# Mutating a minibinder against a 4Fe-4S binding domain protein

The target is a 4Fe-4S binding domain protein from Erysipelotrichaceae, possibly just one domain of it.

Target sequence: MIFHIEFALYIFATEKHYVIINVFKKGGIRMPVKVNADTCIGCGACVGVCPVGALSMNADSKSECDEGTCIDCGSCISACPVEAISQ

Starting binder sequence: SPYDRALLEMIRMLLYEFRDSVERAQRASKDRKMYRDEARDYMSAIRYLIMEAVERGLGNEVIRILREVARRANEKVALVMAHLIRVVRRLQ

Predicted complex (target, then binder):
């Protein structure tokens, strides 16, 4: 694991080309966003900023995250005026 | 240091790859899930490297890179960069 990280940095520094050593990608922890429905005020700001359409308003007019669609970017956290979203 | 430069250049590269994957996912009629999965993997790597860069005192350099990428991205990707800037500020 640690050897692969150093190997990726070595290759990048010497080749000057884009080379992906997938140690970081394969070891990545999923961090989809969660919406606290009790805190959510139904404003839809998070839906508007999501780059991949992972957030939608449900029947109770609360935001919900489709975790399979979410790319873990966290942009919606900053957009929420009542801090209802975390990851 | 040569390590710090390489770390920052890797963050820059991954941010542009993230931008490209997200923009392709936004426009795709086919393979949309593949582009989302790529973007998610890039984000995981970006977060890891940002944490290391901040621990090394490079937070301001990371913020400058995030602003650079934001200027060369569409609105929704630029908002992701803005969020990452907030994250860096909290970490340092």
């Amino acid at each position: 694991m640690i050897f692969h990280i150093e190997f990726a940095l070595y290759i990048f520094a010497t080749e000057k080309h884009y080379v992906i050593i997938n140690v970081f990608k394969k070891g990545g922890i999923r961090m989809p966003v969660k919406v606290n429905a009790d805190t959510c005020i139904g404003c839809g700001a998070c839906v508007g900023v999501c780059p991949v359409g992972a957030l939608s308003m449900n029947a109770d007019s609360k935001s919900e995250c489709d975790e399979g669609t979410c790319i873990d970017c966290g942009s919606c956290i900053s957009a929420c005026p009542v801090e209802a979203i975390s990851q | 240091s040569p390590y710090d430069r390489a770390l920052l250049e890797m963050i820059r590269m991954l941010l542009y790859e993230f931008r490209d994957s997200v923009e392709r996912a936004q426009r795709a009629s086919k393979d949309r899930k593949m582009y989302r999965d790529e973007a998610r993997d890039y984000m995981s790597a970006i977060r890891y490297l940002i944490m290391e860069a901040v621990e090394r005192g490079l937070g301001n350099e990371v913020i400058r890179i995030l602003r650079e990428v934001a200027r060369r991205a569409n609105e929704k990707v630029a908002l992701v960069m803005a969020h990452l800037i907030r994250v860096v500020r909290r970490l340092q």

All structures here are predicted, and every binding outcome is computed from them rather than measured.

## The binder's first two helices

What does E17D, in helix 1, do to the starting design? It is predicted to be neutral, so the start remains the incumbent, the best design so far. The pose shifts, but neither Glu nor the shorter Asp holds a steady contact with the target.

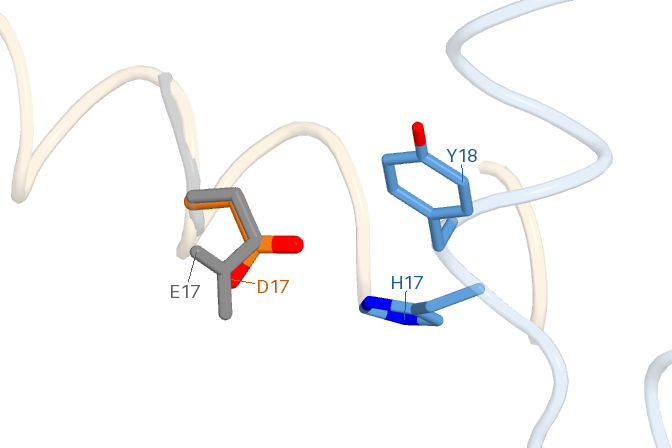
E17D near target His17 and Tyr18, with the old side chain gray, the new one orange and target residues blue. The close-ups each come from a single predicted structure, whose polar contacts are dashed; the text counts only contacts that most of the models share.

How does S44G, in helix 2, compare? Computed binding stays about level, and the mutation is not kept. Binder Ser44 only grazes target Phe24, so Gly probably gives up little. New packing of binder Met10, Met13 and Tyr42 on target Ile20, His17 and Ile21, respectively, brings no net gain.

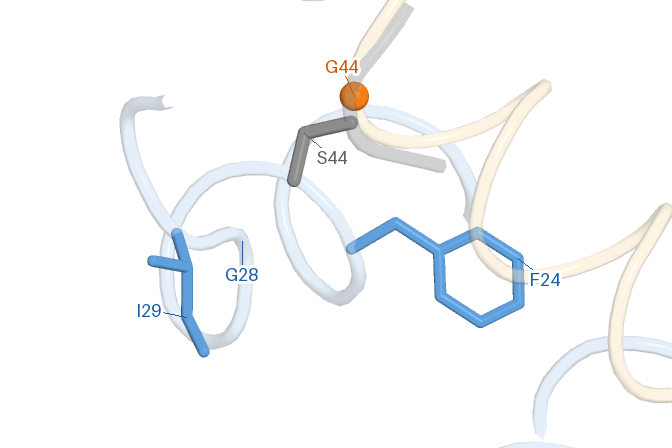
S44G with target Phe24, Gly28 and Ile29.

What follows from R36I, earlier in helix 2? Predicted affinity rises, and this variant becomes the incumbent. Like Arg, Ile packs against target Val52, Thr69 and Ile71, but a compact, uncharged side chain may suit that largely nonpolar patch better. The pose also shifts, and binder Arg32 gains a hydrogen bond to the backbone of target Val52, which could contribute.

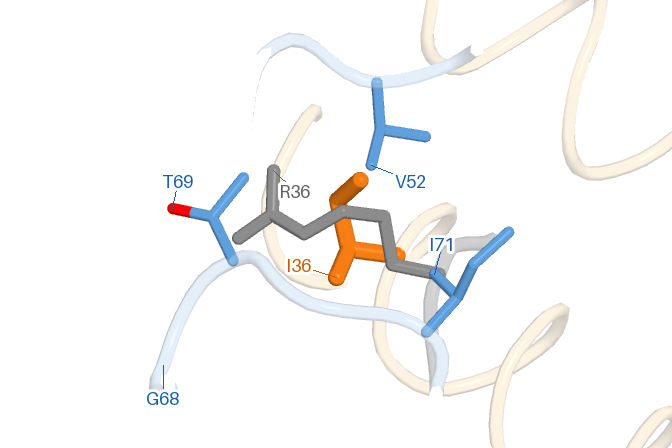
R36I with target Val52, Gly68, Thr69 and Ile71.

## The contact faces of helices 2 and 4

What happens when A6I in helix 1, A39S and S44I in helix 2, and R86A in helix 4 come together? Computed binding goes down, and the incumbent stays. Binder position 6 has no steady contact either way, while Ile44 settles against target Lys25 and Gly28. Binder Ser39 still touches target Ile71, now setting a hydroxyl by a hydrocarbon side chain. Losing binder Arg86 removes packing and a hydrogen bond to target Ser78, and binder Val22 leaves target Pro51. Any of these could contribute.

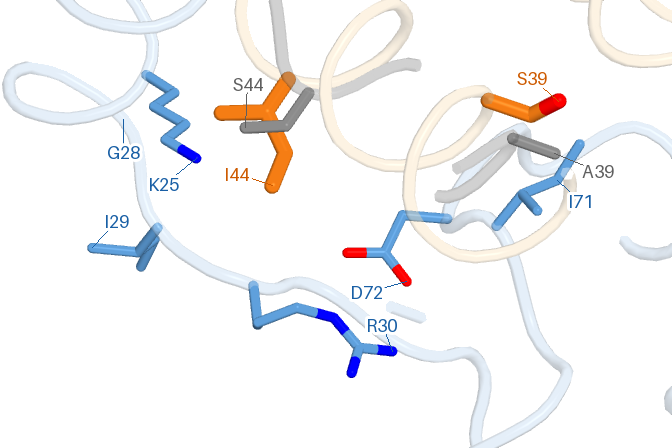
S44I and A39S with target Lys25, Gly28, Ile71 and Asp72.

How does the binder respond to L14F in helix 1, I36M in helix 2, and H83K and R86F in helix 4? The predicted effect is strongly negative, and none is kept. Binder position 14 stays out of steady contact, and Met36 covers the same patch as Ile. Binder Lys83 retains the hydrogen bond to the backbone of target Gly74 but loses the histidine's contacts with target Ile77 and Ser78. Binder Phe86 also abandons that serine, making its lost hydrogen bonds a plausible, though not isolated, cause.

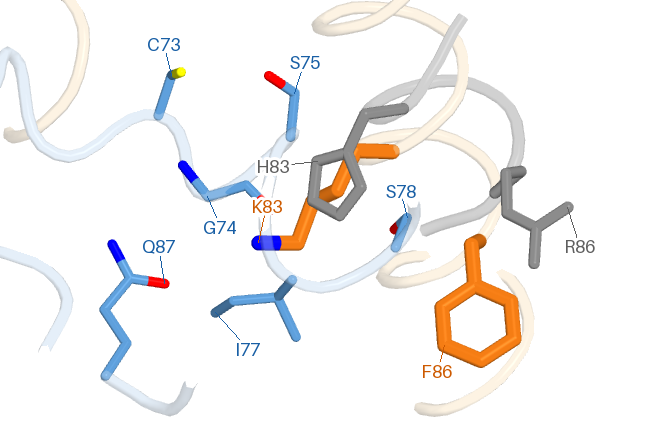
H83K and R86F with target Gly74, Ser75, Ile77 and Ser78.

What comes of K30P in a loop, S44H in helix 2, and E75I and L79F in helix 4? The set is predicted to stabilize the complex, and all four pass into the new incumbent. Where binder Ser44 merely brushes target Gly28 and Ile29, His packs on target Gly28 and Arg30 and hydrogen-bonds to Asp72, a good match for a polar ring. Binder Phe79 takes over from Leu on target Val49, while positions 30 and 75 make no steady contact.

The pose shifts too: binder Val80 and His83 gain packing on target Pro51 and Ser78, while binder Val22 and Lys76 lose it on target Pro51 and Val49. His44 is an appealing explanation, but the credit belongs to the group.

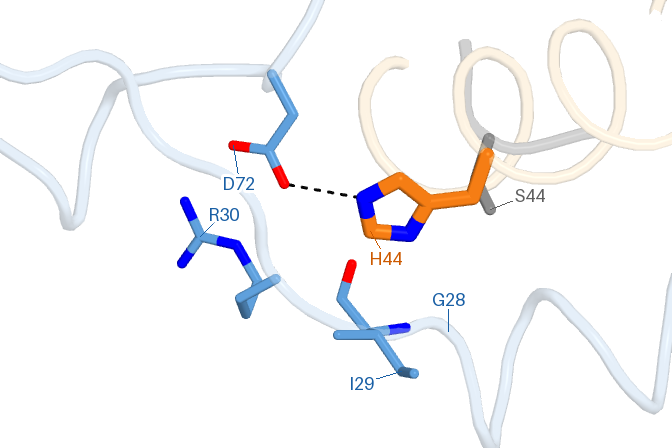
S44H with target Gly28, Ile29, Arg30 and Asp72.

What does D41Q change in helix 2? Predicted affinity hardly moves, so the incumbent stands. Binder Asp41 lies against target Lys25, whereas Gln only skims target Gly27. In the shifted pose, binder His44 gains target Gly27 and binder Tyr48 loses target Phe24. The acid beside the lysine appears dispensable.

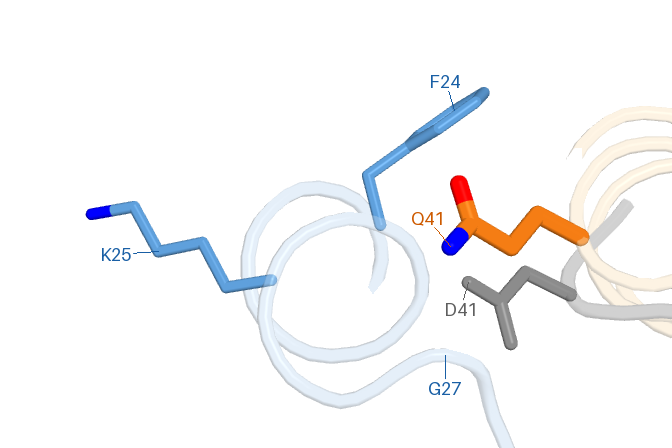
D41Q with target Phe24, Lys25 and Gly27.

How do R40M and D41E in helix 2 fare alongside K76W and V80I in helix 4? Computed binding goes down sharply, and the variant is dropped. Binder Met40 preserves packing on target Arg30, Ile71 and Asp72, but cannot make the arginine's hydrogen bonds to the backbone of target Gly68 and Cys70. Binder Glu41 and Tyr48 lose their packing on target Lys25 and Phe24. Binder Trp76 adds target Val49 and a hydrogen bond to the Gly48 backbone, and binder Ile80 keeps the valine's partners, target Pro51 and Cys73. The losses at position 40 may outweigh the gains, though the mutations cannot be separated.

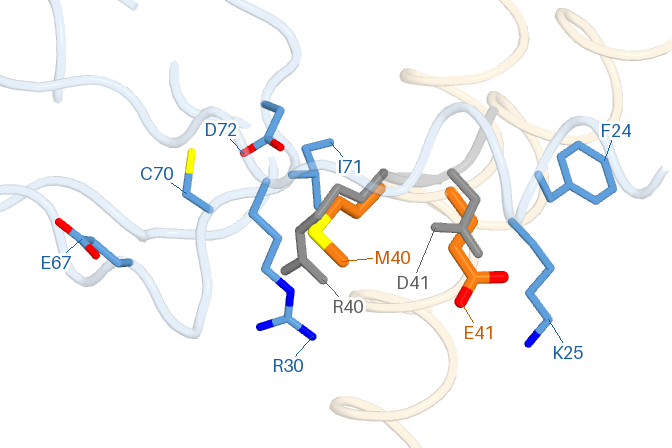
R40M and D41E with target Phe24, Lys25, Arg30, Cys70, Ile71 and Asp72.

## Helix 1 and the patch around target Phe24

What is the result of Y3P and F18K in helix 1, A45W in helix 2 and F79W in helix 4? Together they are predicted to be deleterious, leaving the incumbent in place. Binder Pro3, like Tyr, scarcely reaches target Leu9, and Trp79 stays on target Val49. Binder Trp45 adds a backbone hydrogen bond to its packing on target Phe24, although binder Tyr48 loses that residue. Binder Lys18 gives up the phenylalanine's contact with target Ile71, a nonpolar pairing whose loss may be part of the cost.

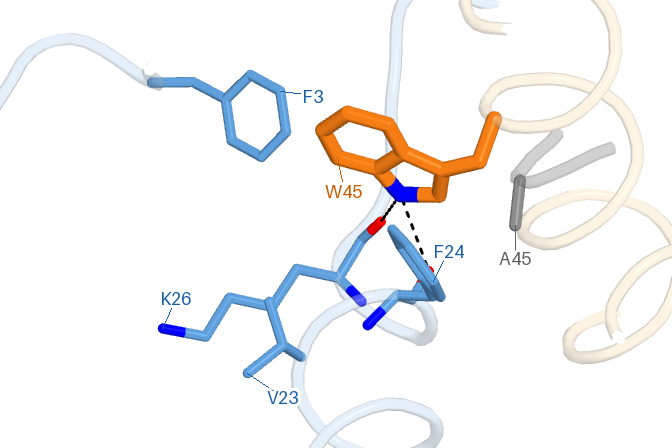
A45W with target Phe3, Val23, Phe24 and Lys26.

And Y3F alone, at the start of helix 1? The predicted effect is negligible, and it is not adopted. Without the hydroxyl, the ring goes from grazing target Leu9 to packing on target Ile5, Glu6 and Leu9. More contact need not mean better computed binding.

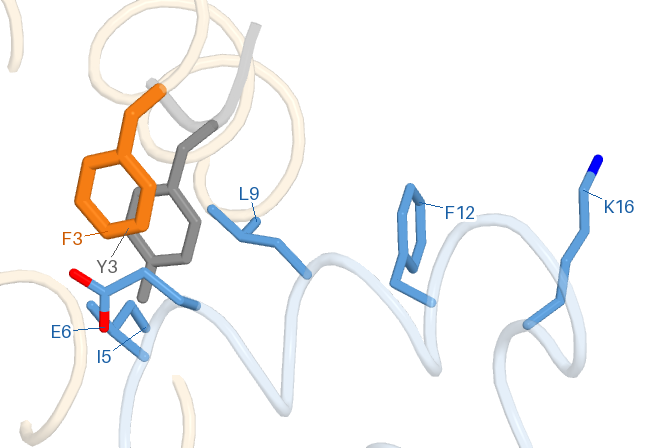
Y3F with target Ile5, Glu6, Leu9, Phe12 and Lys16.

Where do A6N in helix 1, A45M and Y48A in helix 2, and R86K in helix 4 lead? They are predicted to be neutral overall, and the incumbent is unchanged. Binder Asn6 packs on target Ile11, where Ala only brushes target Phe12 and His17. Binder positions 45 and 48 both release target Phe24, and binder Lys86 keeps only a faint touch on target Ser78. Unless gains mask losses, those packing contacts matter little.

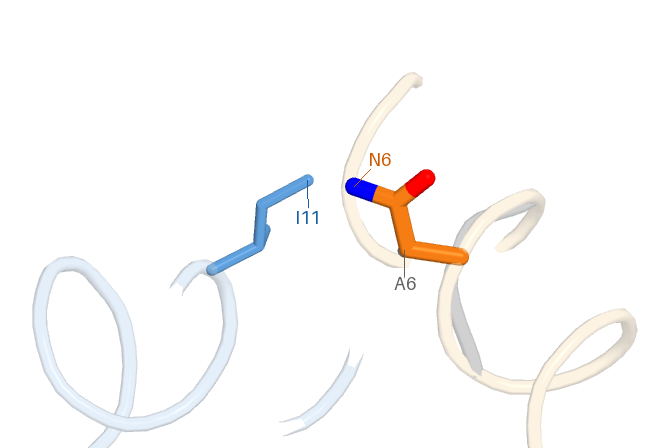
A6N with target Ile11, the old binder laid onto the new pose.

## Around target Ile71 and Gly74

What does R40Q do on its own in helix 2? Predicted affinity falls, and Arg is retained. Gln preserves the hydrogen bonds to the backbone of target Gly68 and Cys70 and removes a positive charge from beside target Arg30, which might seem helpful. However, it no longer packs on target Asp72, and binder His44 loses its hydrogen bond to that aspartate. The arginine's reach and charge near Asp72 probably outweigh any repulsion.

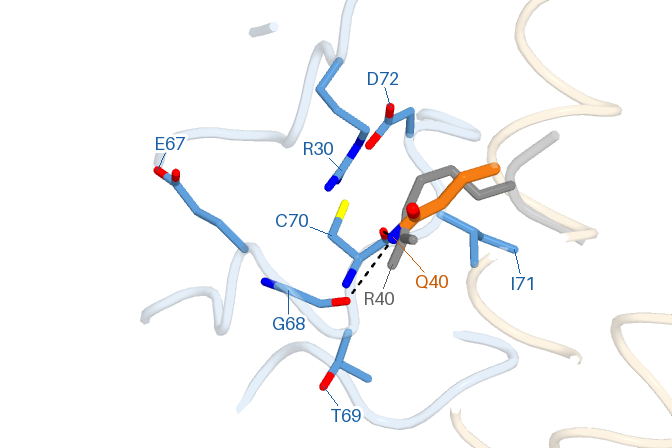
R40Q with target Arg30, Gly68, Cys70, Ile71 and Asp72.

How does F18Y, in helix 1, turn out? It is predicted to destabilize the complex and is set aside. Both rings pack on target Ile71, so the contacts do not explain the difference. The added hydroxyl may be costly to bury against a nonpolar surface.

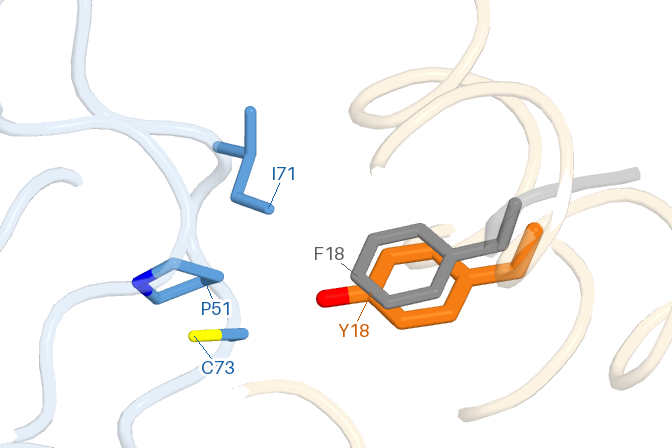
F18Y with target Pro51, Ile71 and Cys73.

What about H44S and A45P in helix 2, with F79L and H83R in helix 4? The combination is predicted to be strongly deleterious, and the incumbent holds. Restoring binder Ser44 forfeits the histidine's contacts with target Gly28, Arg30 and Asp72. Binder Pro45 still touches target Phe24, but proline can distort a helix. Binder Leu79 remains on target Val49, and Arg83 keeps the hydrogen bonds to target Gly74 and Ser78. Elsewhere, binder Arg40 loses target Asp72 and binder Arg47 loses target Gln87, suggesting a wider disturbance along helix 2.

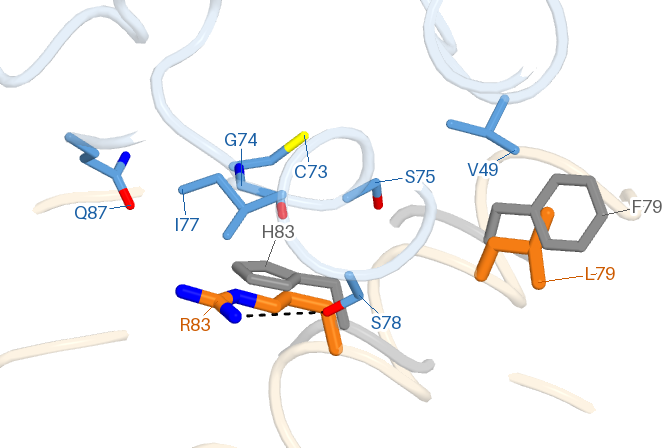
H83R and F79L with target Val49, Gly74, Ser75, Ile77 and Ser78.

## Across the binding face

What is the effect of R5S, early in helix 1? Computed binding is essentially unchanged, and the mutation is not carried forward. Neither side chain engages the target steadily, so this charge seems to contribute little.

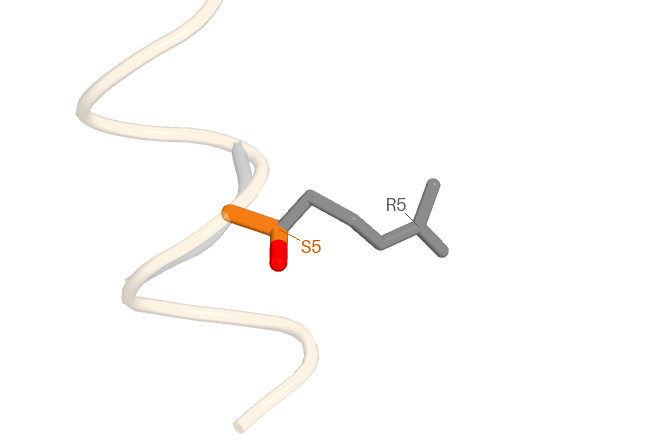
R5S, with the old binder laid onto the new pose and no target residue near enough to draw.

How do R32K, R40Q and A45V in helix 2 combine with V80I in helix 4? Predicted affinity falls steeply, and the variant is discarded. Binder Lys32 keeps the hydrogen bond to the backbone of target Val52, Val45 adds target Ile21 to Phe24, and Ile80 stays on target Pro51 and Cys73. Binder Gln40 again loses target Asp72, and binder His83 stops packing on target Ser78. R40Q alone costs less, so the other mutations probably add to the penalty, though the contacts do not show which.

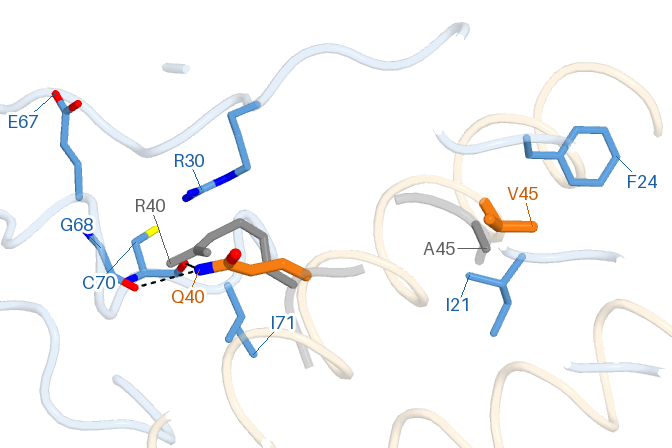
R40Q and A45V with target Ile21, Phe24, Arg30, Gly68, Cys70 and Ile71.

What happens with I36N, M43W and R47H in helix 2, plus F79M in helix 4? The predicted effect is large and negative, so none is adopted. Binder position 36 turns polar and trades target Thr69 for Val52. Binder Trp43 stays on target Cys73 and adds packing and a backbone hydrogen bond at Asp72, while binder Met79 remains on target Val49. Binder His47 loses the longer arginine's hydrogen bonds to target Gln87 and the Cys73 backbone, one likely contributor.

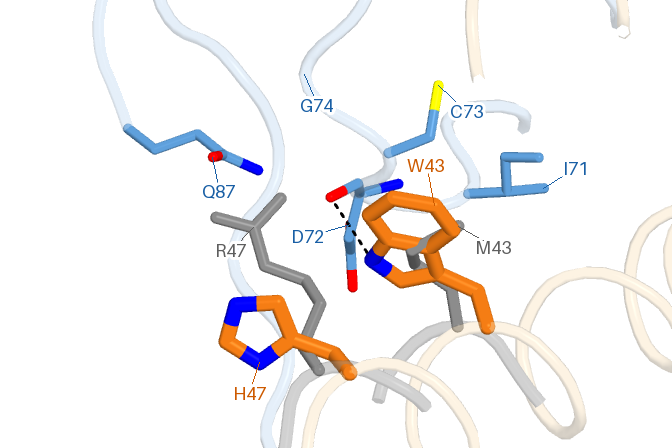
M43W and R47H with target Ile71, Asp72, Cys73, Gly74 and Gln87.

## What this target wants from a binder

The best design carries K30P, R36I, S44H, E75I and L79F. Its computed binding is far above that of the start, and its interface is predicted with confidence.

Final binder sequence: SPYDRALLEMIRMLLYEFRDSVERAQRASPDRKMYIDEARDYMHAIRYLIMEAVERGLGNEVIRILREVARRANIKVAFVMAHLIRVVRRLQ

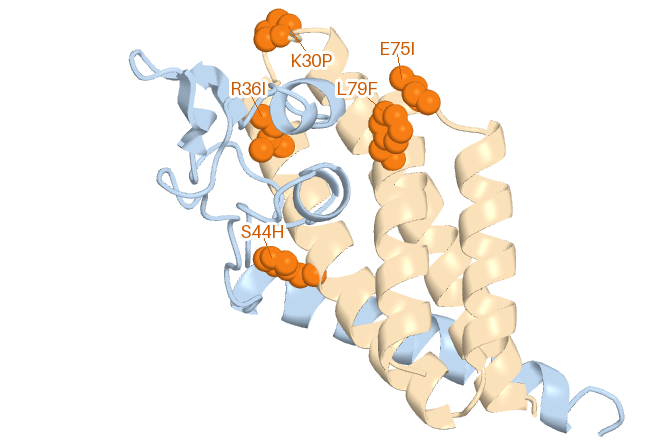
The whole final complex, with the target pale blue, the binder pale orange and side chains that differ from the start as orange spheres.

The predictions favor nonpolar packing around target Thr69 and Ile71, flanked by polar side chains that reach the target's backbone. Single mutations give the clearest guidance: on the binder, Ile is preferred to Arg at 36, Phe to Tyr at 18, and Arg to Gln at 40, despite the nearby target Arg30.

Grouped mutations give weaker support to binder His44 at target Asp72, binder Arg47 at target Cys73 and Gln87, binder Phe79 on target Val49, and binder His83 at target Gly74 and Ser78. Binder Met43 and Val80 complete the nonpolar cover over target Cys73.

Binder positions 3, 5, 17 and 41 tolerate the single changes tried, and extra packing at the start of helix 1 earns no predicted gain. The predictions argue against adding polarity at binder position 18, replacing Arg40 with an uncharged residue and, more tentatively, giving up the hydrogen bonds of binder Arg47 and His83.